# Fitting a nanobody to the helices of orotate phosphoribosyltransferase

A lysine on one helix of the target, orotate phosphoribosyltransferase from Chloroflexota, met four side chains of the starting nanobody (VHH) at once. Nearby helices supplied most of the remaining site. Every structure and binding effect described here was computed, not observed.

Target sequence: MEKLNKQWLNAGEKLMSLSETTGAIKYGNFKLSSGKTSSYYFDGRLITLHPEGLQIVSSVFLPALRHLQADSVAGPTIGADPIIAGLVITSSYSGNGVNGLIVRKEAKDHGMSKTIEGELNAGKKVLIVDDTCSTGGSLVKAVKAIESQACTVAGVLTILDRNMGGREKITNMGHKFASILKVDSNEKILVADFNSQIFI

Starting nanobody: QVQLVQSGGGLVQAGGSLRLSCAASVRVSTFLAIGWYRQAPGKQRELVADIYILGGTYYADSGKGRFTISRDNAKNTVYLQMNRLKPEDTAVYYCHAGIDSPVGDEAWGQGTQVTVSS

This is the structural model for those sequences.
Amino acid sequence: MEKLNKQWLNAGEKLMSLSETTGAIKYGNFKLSSGKTSSYYFDGRLITLHPEGLQIVSSVFLPALRHLQADSVAGPTIGADPIIAGLVITSSYSGNGVNGLIVRKEAKDHGMSKTIEGELNAGKKVLIVDDTCSTGGSLVKAVKAIESQACTVAGVLTILDRNMGGREKITNMGHKFASILKVDSNEKILVADFNSQIFI
Amino acid sequence: QVQLVQSGGGLVQAGGSLRLSCAASVRVSTFLAIGWYRQAPGKQRELVADIYILGGTYYADSGKGRFTISRDNAKNTVYLQMNRLKPEDTAVYYCHAGIDSPVGDEAWGQGTQVTVSS
């Protein structure tokens, strides 16, 4: 626990540095899709599609996946897709591979089972990932999709928690949540602590 | 138990080069990350460079452009090539590896002194 938390914090510092050089984090006056303005901008793709960024994320999401005892990883498309692939391949190299699943926004044919791409059998314990957690809608849908298949959710991990109510929705459902980065009350992006998030 | 054995280091004049080595008791290709931290007297230990299981690298700003990390899987060894050394690079350098485990297990080398004279 103490060792994993230390590595989590170090990953956050690396991502802060990478975000400065890639432009994944910017401050200013930005218009959101909701019509509201924000003093910050975050593009998770400049991390998850970056050869250093994805490996930094995978280096702490994988041991966290082991800590949470997950045997599979899933997340809502498209933001989660690179993270899922990163965990699939890094777990394979470490010698204890996990399968990946993609949760679609809309059912392909019928029912919730058609929203999941990949092999999922009853009794699996699934980690859910995404690049950001905002209001939590896509993450809640992913949780429900997994649970509808007689599976359990091991926890939810994101790169950024935007502090917009999504974390609370997940924890109110009884699920653990952690992020590498978080937005504070002053709209500043900070490194987040794994232990303080998992054990509350 | 994973052991990391360091070699290299020593005294060098400013502008010079050194190569640090870190040999592992297990395959280095299985570490999620392996790299180097350094600690100057009276300062906190700081990250210098990492190489990840899939071969990507990270460099702290203090050494970016001057330091190169590499991994030789056949020799189970990671190297830090340090060029254009400055007196502020003077520190004890520690090899560190992150292991894929539920508790985030790690291993540390014994430390190697690097001294850069002006």
């Amino acid at each position: 626990m103490e060792k994993l938390n230390k590595q989590w914090l170090n990953a956050g510092e690396k991502l802060m540095s990478l975000s400065e050089t890639t432009g994944a984090i910017k401050y200013g006056n930005f218009k959101l899709s909701s019509g509201k303005t924000s003093s910050y901008y975050f593009d998770g793709r400049l991390i998850t599609l970056h050869p250093e960024g994805l490996q930094i994320v995978s280096s702490v999401f994988l041991p966290a996946l082991r800590h949470l005892q997950a045997d599979s990883v899933a997340g809502p498309t498209i933001g989660a897709d690179p993270i899922i692939a990163g965990l699939v391949i890094t777990s394979s190299y470490s010698g204890n591979g996990v399968n990946g699943l993609i949760v679609r926004k809309e059912a392909k044919d019928h029912g919730m089972s058609k929203t999941i791409e990949g092999e999922l059998n009853a009794g699996k314990k699934v980690l859910i990932v995404d690049d950001t957690c905002s209001t939590g809608g896509s993450l809640v849908k992913a949780v429900k999709a997994i649970e509808s298949q007689a599976c359990t959710v091991a926890g939810v991990l994101t790169i950024l928690d935007r502090n917009m109510g999504g974390r609370e929705k997940i924890t109110n459902m009884g699920h653990k949540f952690a992020s590498i980065l978080k937005v504070d009350s002053n709209e500043k992006i900070l490194v987040a602590d794994f232990n303080s998030q998992i054990f509350i | 138990q994973v052991q990391l054995v360091q070699s290299g280091g020593g005294l060098v004049q400013a502008g010079g080069s050194l190569r640090l080595s870190c040999a592992a008791s297990v395959r280095v290709s299985t570490f999620l990350a392996i790299g180097w931290y350094r600690q100057a007297p009276g300062k906190q230990r700081e990250l210098v460079a990492d190489i990840y299981i899939l071969g990507g690298t990270y460099y702290a700003d203090s050494g970016k452009g001057r330091f190169t990390i590499s991994r030789d899987n056949a020799k189970n060894t990671v190297y830090l090539q340090m060029n254009r050394l400055k007196p502020e690079d003077t520190a004890v350098y520690y090899c560190h590896a992150g292991i894929d485990s539920p508790v985030g297990d790690e291993a540390w080398g014994q430390g190697t002194q690097v001294t850069v004279s002006s």

Residues are numbered sequentially along each chain, without an antibody numbering scheme. The lysine was target K14, and its partners were binder L47, D50, Y52 and Y58. Each round made one substitution in the running best, initially the starting nanobody.

## Round 1: L54F

Binder L54, in CDR2, rested against target I89, T90 and Y93. With L54F included, the binder was predicted to track the running best closely, and leucine stayed. Phenylalanine kept all three contacts and made a backbone hydrogen bond to target Q55. The patch apparently had room for a ring without rewarding it.

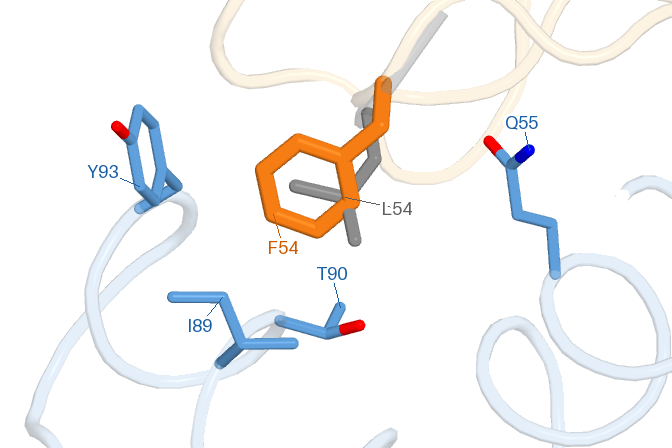
L54F beside target Q55, I89, T90 and Y93, with the old side chain gray, the new one orange and target residues blue. Here and below, any dashes link polar atoms that lie close in one sampled model; the text counts only contacts that most of the models share.

## Round 2: Y52N

Here Y52N was examined, replacing a CDR2 tyrosine that hydrogen-bonded to target K14 and lay against Q55, I56 and S59. Predicted binding was greatly diminished, and tyrosine was retained. The variant could not be placed reliably. Asparagine probably lacked both the reach to the lysine and the ring's broad surface.

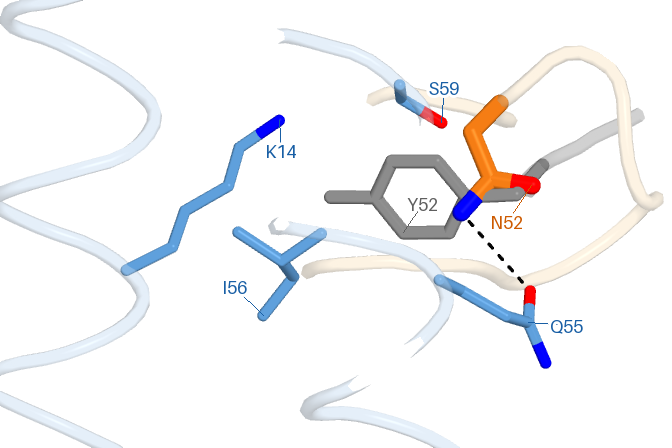
Y52N with target K14, Q55, I56 and S59.

## Round 3: D50A

The change was D50A, at a CDR2 aspartate that formed a salt bridge with target K14. The modelled hold on the target became far looser, so aspartate stayed. No trustworthy binding arrangement emerged. Alanine has no charge, and likely left the lysine surrounded by binder side chains without a counterion.

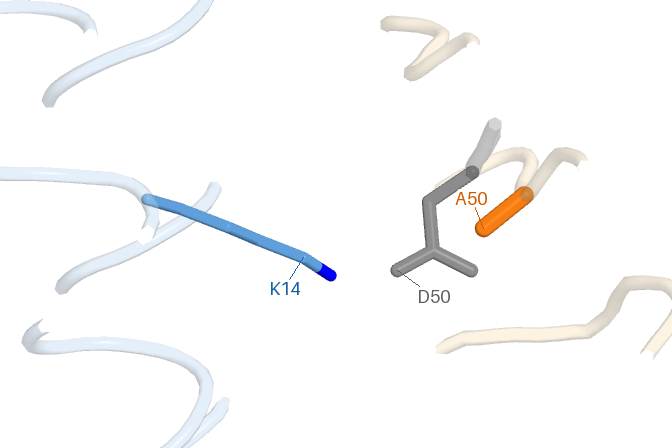
D50A with target K14.

## Round 4: L54V

L54V shortened the leucine that touched target I89, T90 and Y93. With it, the computed complex seemed much more loosely bound, and the substitution was dropped. Its docking was uncertain. Since phenylalanine had been tolerated, greasiness alone seemed insufficient: valine, which branches close to the backbone, may have failed to reach the patch.

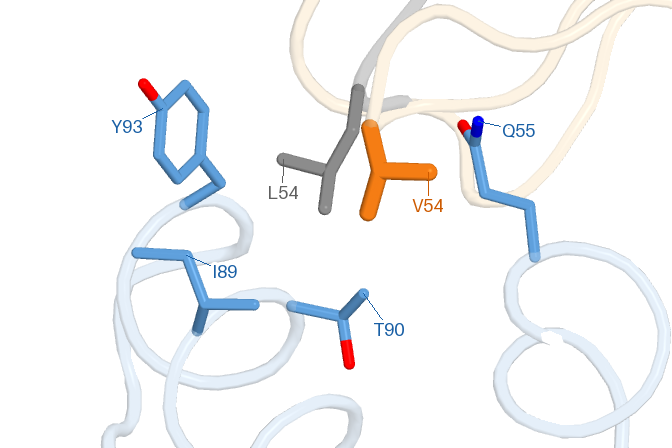
L54V laid onto the earlier design's pose, with target Q55, I89, T90 and Y93.

## Round 5: D100I

Binder D100, in CDR3, formed a salt bridge with target R66, hydrogen-bonded to S94 and touched L62. Carrying D100I, the binder was expected to underperform the running best by a wide margin, so it was set aside. No dependable complex was found. Isoleucine could make neither polar bond, which plausibly outweighed any hydrophobic contact with L62.

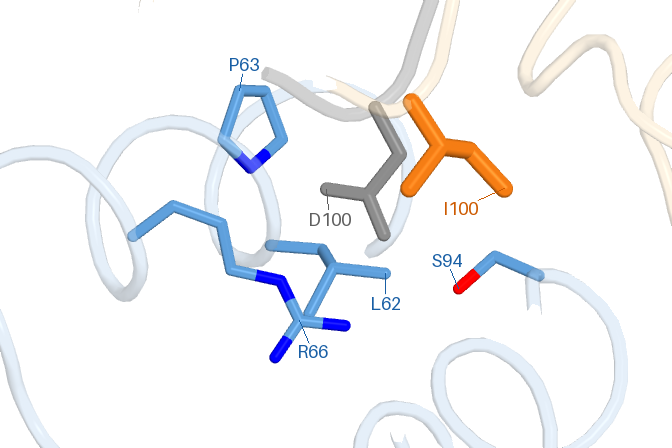
D100I superposed on the earlier design's pose, with target L62, P63, R66 and S94.

## Round 6: I53D

Next came I53D, at a CDR2 isoleucine nestled against target T90, Y93 and S94. Predicted binding fell sharply, and isoleucine was kept. The variant's position on the target was unresolved. Aspartate presumably gave up nonpolar contact while bringing a charge, costly to strip of water, to residues that could not neutralize it.

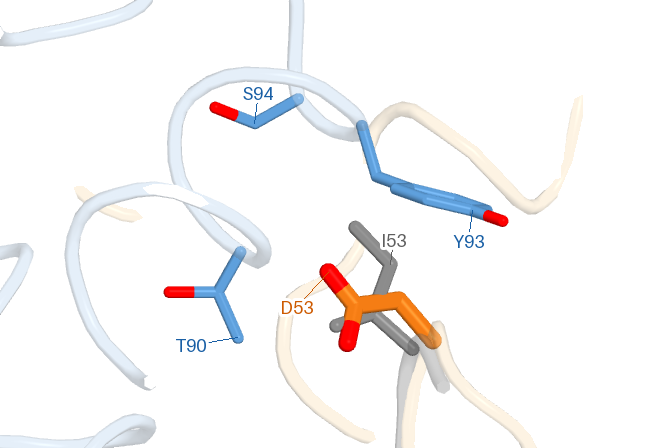
I53D laid onto the earlier design's pose, with target T90, Y93 and S94.

## Round 7: T57Y

T57Y enlarged a CDR2 threonine that only grazed target E52. The computed grip was much looser, and threonine remained. The nanobody adopted a different pose, in which the tyrosine merely brushed target N10 and K14. The ring may have been hard to accommodate in the original arrangement, though such faint contacts did not establish a cause.

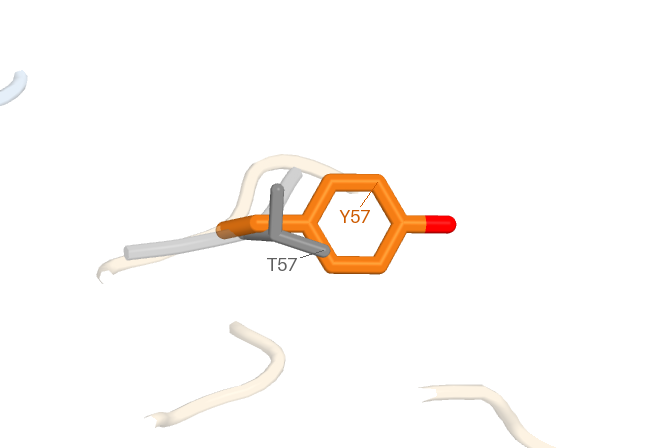
T57Y with the old binder laid onto the new pose, and no target residue near enough to draw.

## Round 8: S101E

Binder S101, in CDR3, made glancing contact with target P63 and R66. With S101E, the modelled complex seemed far more loosely bound, and serine stayed.

Glutamate hydrogen-bonded to target N96, and binder V103 gained contact with target R66 and H67. However, binder P102 lost its packing against R66, and V103 lost its backbone hydrogen bond to target L4. The new bond apparently came at the price of a rearranged loop.

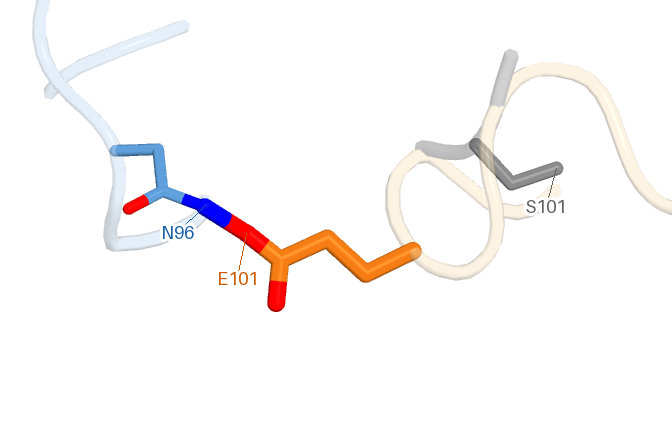
S101E with target N96.

## Round 9: D100W

D100W put a large aromatic in place of the aspartate that engaged target L62, R66 and S94. This binder was predicted to fall well short of the running best and was discarded. It could not be docked convincingly. Tryptophan can stack against arginine, but, like isoleucine, it apparently could not replace the small carboxylate's bonds.

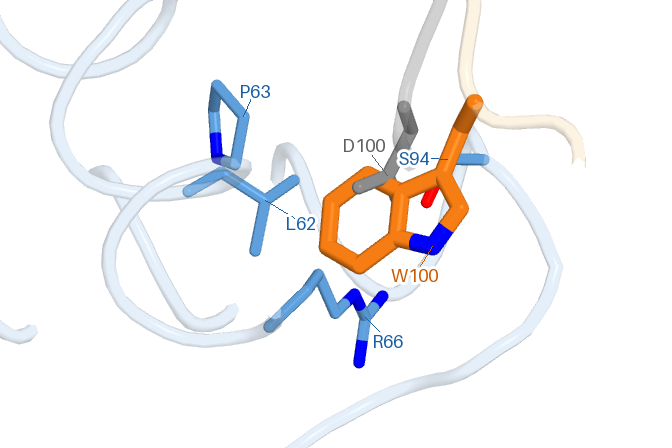
D100W overlaid on the earlier design's pose, with target L62, P63, R66 and S94.

## Round 10: G56A

Here G56A was examined, at a CDR2 glycine whose backbone hydrogen-bonded to target Q55. Predicted binding was enhanced, and the variant became the running best.

Alanine preserved the hydrogen bond and added packing against Q55, as did binder L54. The methyl group probably filled a small gap, and may also have steadied the loop, since alanine allows fewer backbone conformations than glycine.

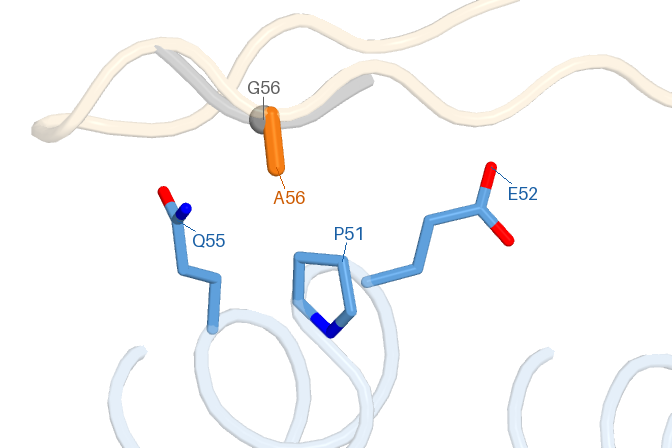
G56A with target P51, E52 and Q55.

## Round 11: D100E

The change, made on the G56A design, was D100E, which lengthened the acid bonded to target R66 and S94 by one methylene. The computed hold was far looser, so aspartate remained. No reliable placement was obtained. Because the charge was preserved, geometry was the likely problem: of the four residues compared here, only aspartate seemed to suit both partners.

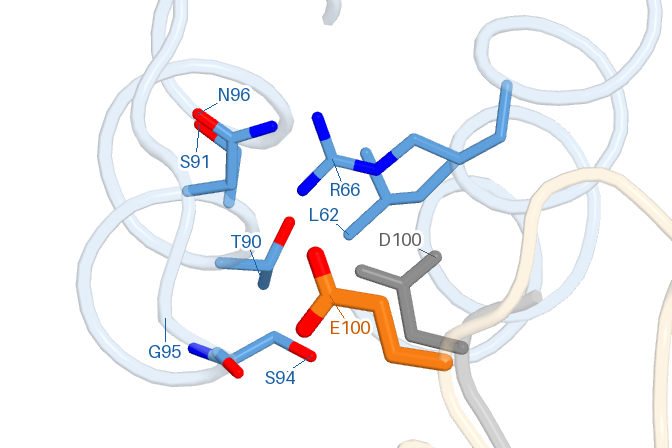
D100E laid onto the earlier design's pose, with target L62, R66, T90, S91, S94, G95 and N96.

## Round 12: G98A

Binder G98, in CDR3, lay just within reach of target Q7. With G98A, the modelled complex seemed more tightly bound, and G56A/G98A became the running best.

Alanine still only skimmed Q7, but binder E106 gained a hydrogen bond to it. Meanwhile binder I53 and L54 lost contact with target T90, and L54 lost a backbone hydrogen bond to Q55. The benefit was probably indirect, perhaps through a better-ordered CDR3; the contacts alone did not settle it.

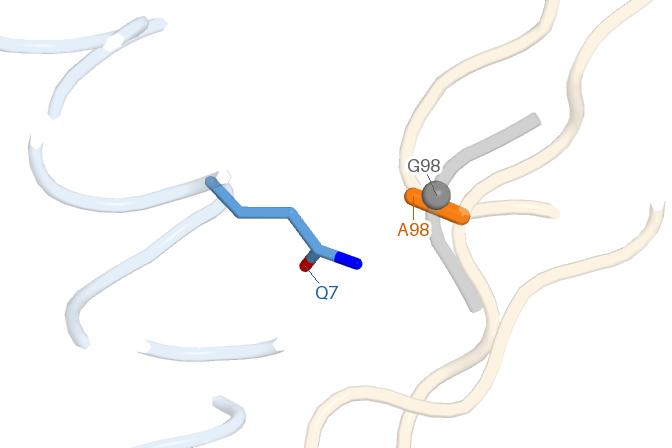
G98A with target Q7.

## Round 13: S29R

Binder S29, in CDR1, made marginal contact with target Y93. With S29R included, the binder was expected to roughly match the running best, which stood unchanged. Arginine likewise only brushed Y93. At this edge of the interface, its extra length and charge probably went into solvent.

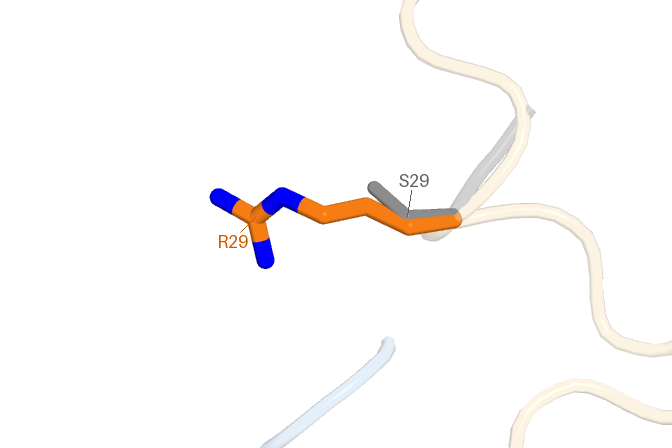
S29R, with no target residue close enough to be drawn.

## Round 14: E106W

E106W replaced the CDR3 glutamate that lay against target K3 and hydrogen-bonded to Q7. Computed binding was strongly diminished, and glutamate was retained.

Tryptophan touched target K3, K6 and Q7, and the CDR2 contacts lost in round 12 returned. Yet the side-chain hydrogen bond to Q7 vanished, binder P102 left target H67, and binder V103 left target M1. An acid likely suited this lysine-rich stretch better than a bulky ring.

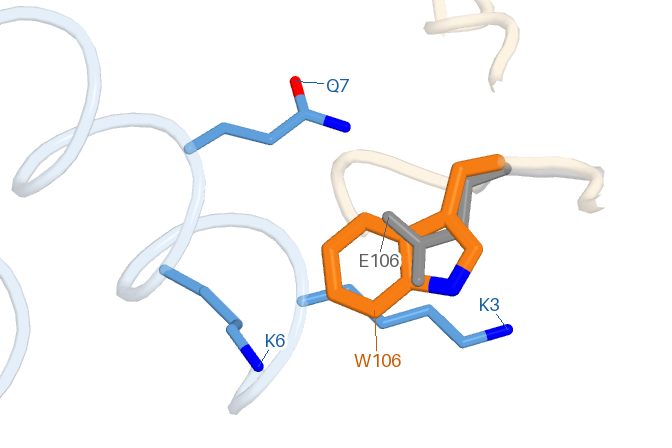
E106W with target K3, K6 and Q7.

## Round 15: V103T

The change was V103T, at a CDR3 valine resting on target M1. The predicted hold was neither appreciably tighter nor looser, and valine stayed. Threonine, similar in shape but polar, lightly touched target M1, K3 and L4. Nonpolar contact with the target's first residue apparently contributed little.

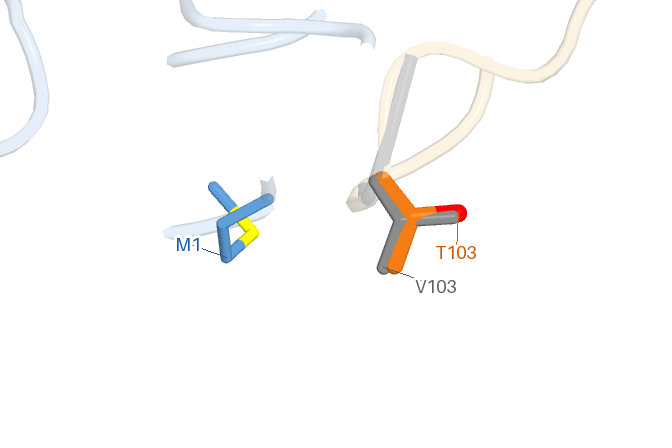
V103T with target M1.

## What the target wanted

The best design overall was G56A/G98A. It was predicted to bind far better than the starting nanobody, with a confidently modelled interface.

Final nanobody: QVQLVQSGGGLVQAGGSLRLSCAASVRVSTFLAIGWYRQAPGKQRELVADIYILGATYYADSGKGRFTISRDNAKNTVYLQMNRLKPEDTAVYYCHAAIDSPVGDEAWGQGTQVTVSS

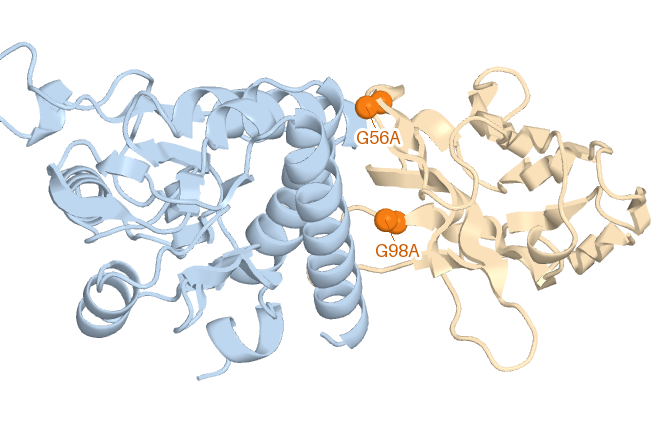
The whole final complex, with the target pale blue, the binder pale orange and side chains differing from the start as orange spheres.

The predictions favored two aspartates opposite the target's positive charges: binder D50 at K14, and binder D100 at R66 and S94, where even glutamate fell short. They favored tyrosine at binder position 52, spanning target K14 and the Q55 helix. Facing target Y93, they preferred a nonpolar residue at binder 53 and leucine or phenylalanine at 54. Glutamate at binder 106 suited target K3 and Q7.

The computed gains came from replacing glycine with alanine at binder 56 and 98, while positions 29 and 103 tolerated the substitutions tried. The predictions argued against altering either aspartate, shortening 52 or 54, placing an acid at 53 or 101, or adding a large ring at 57 or 106.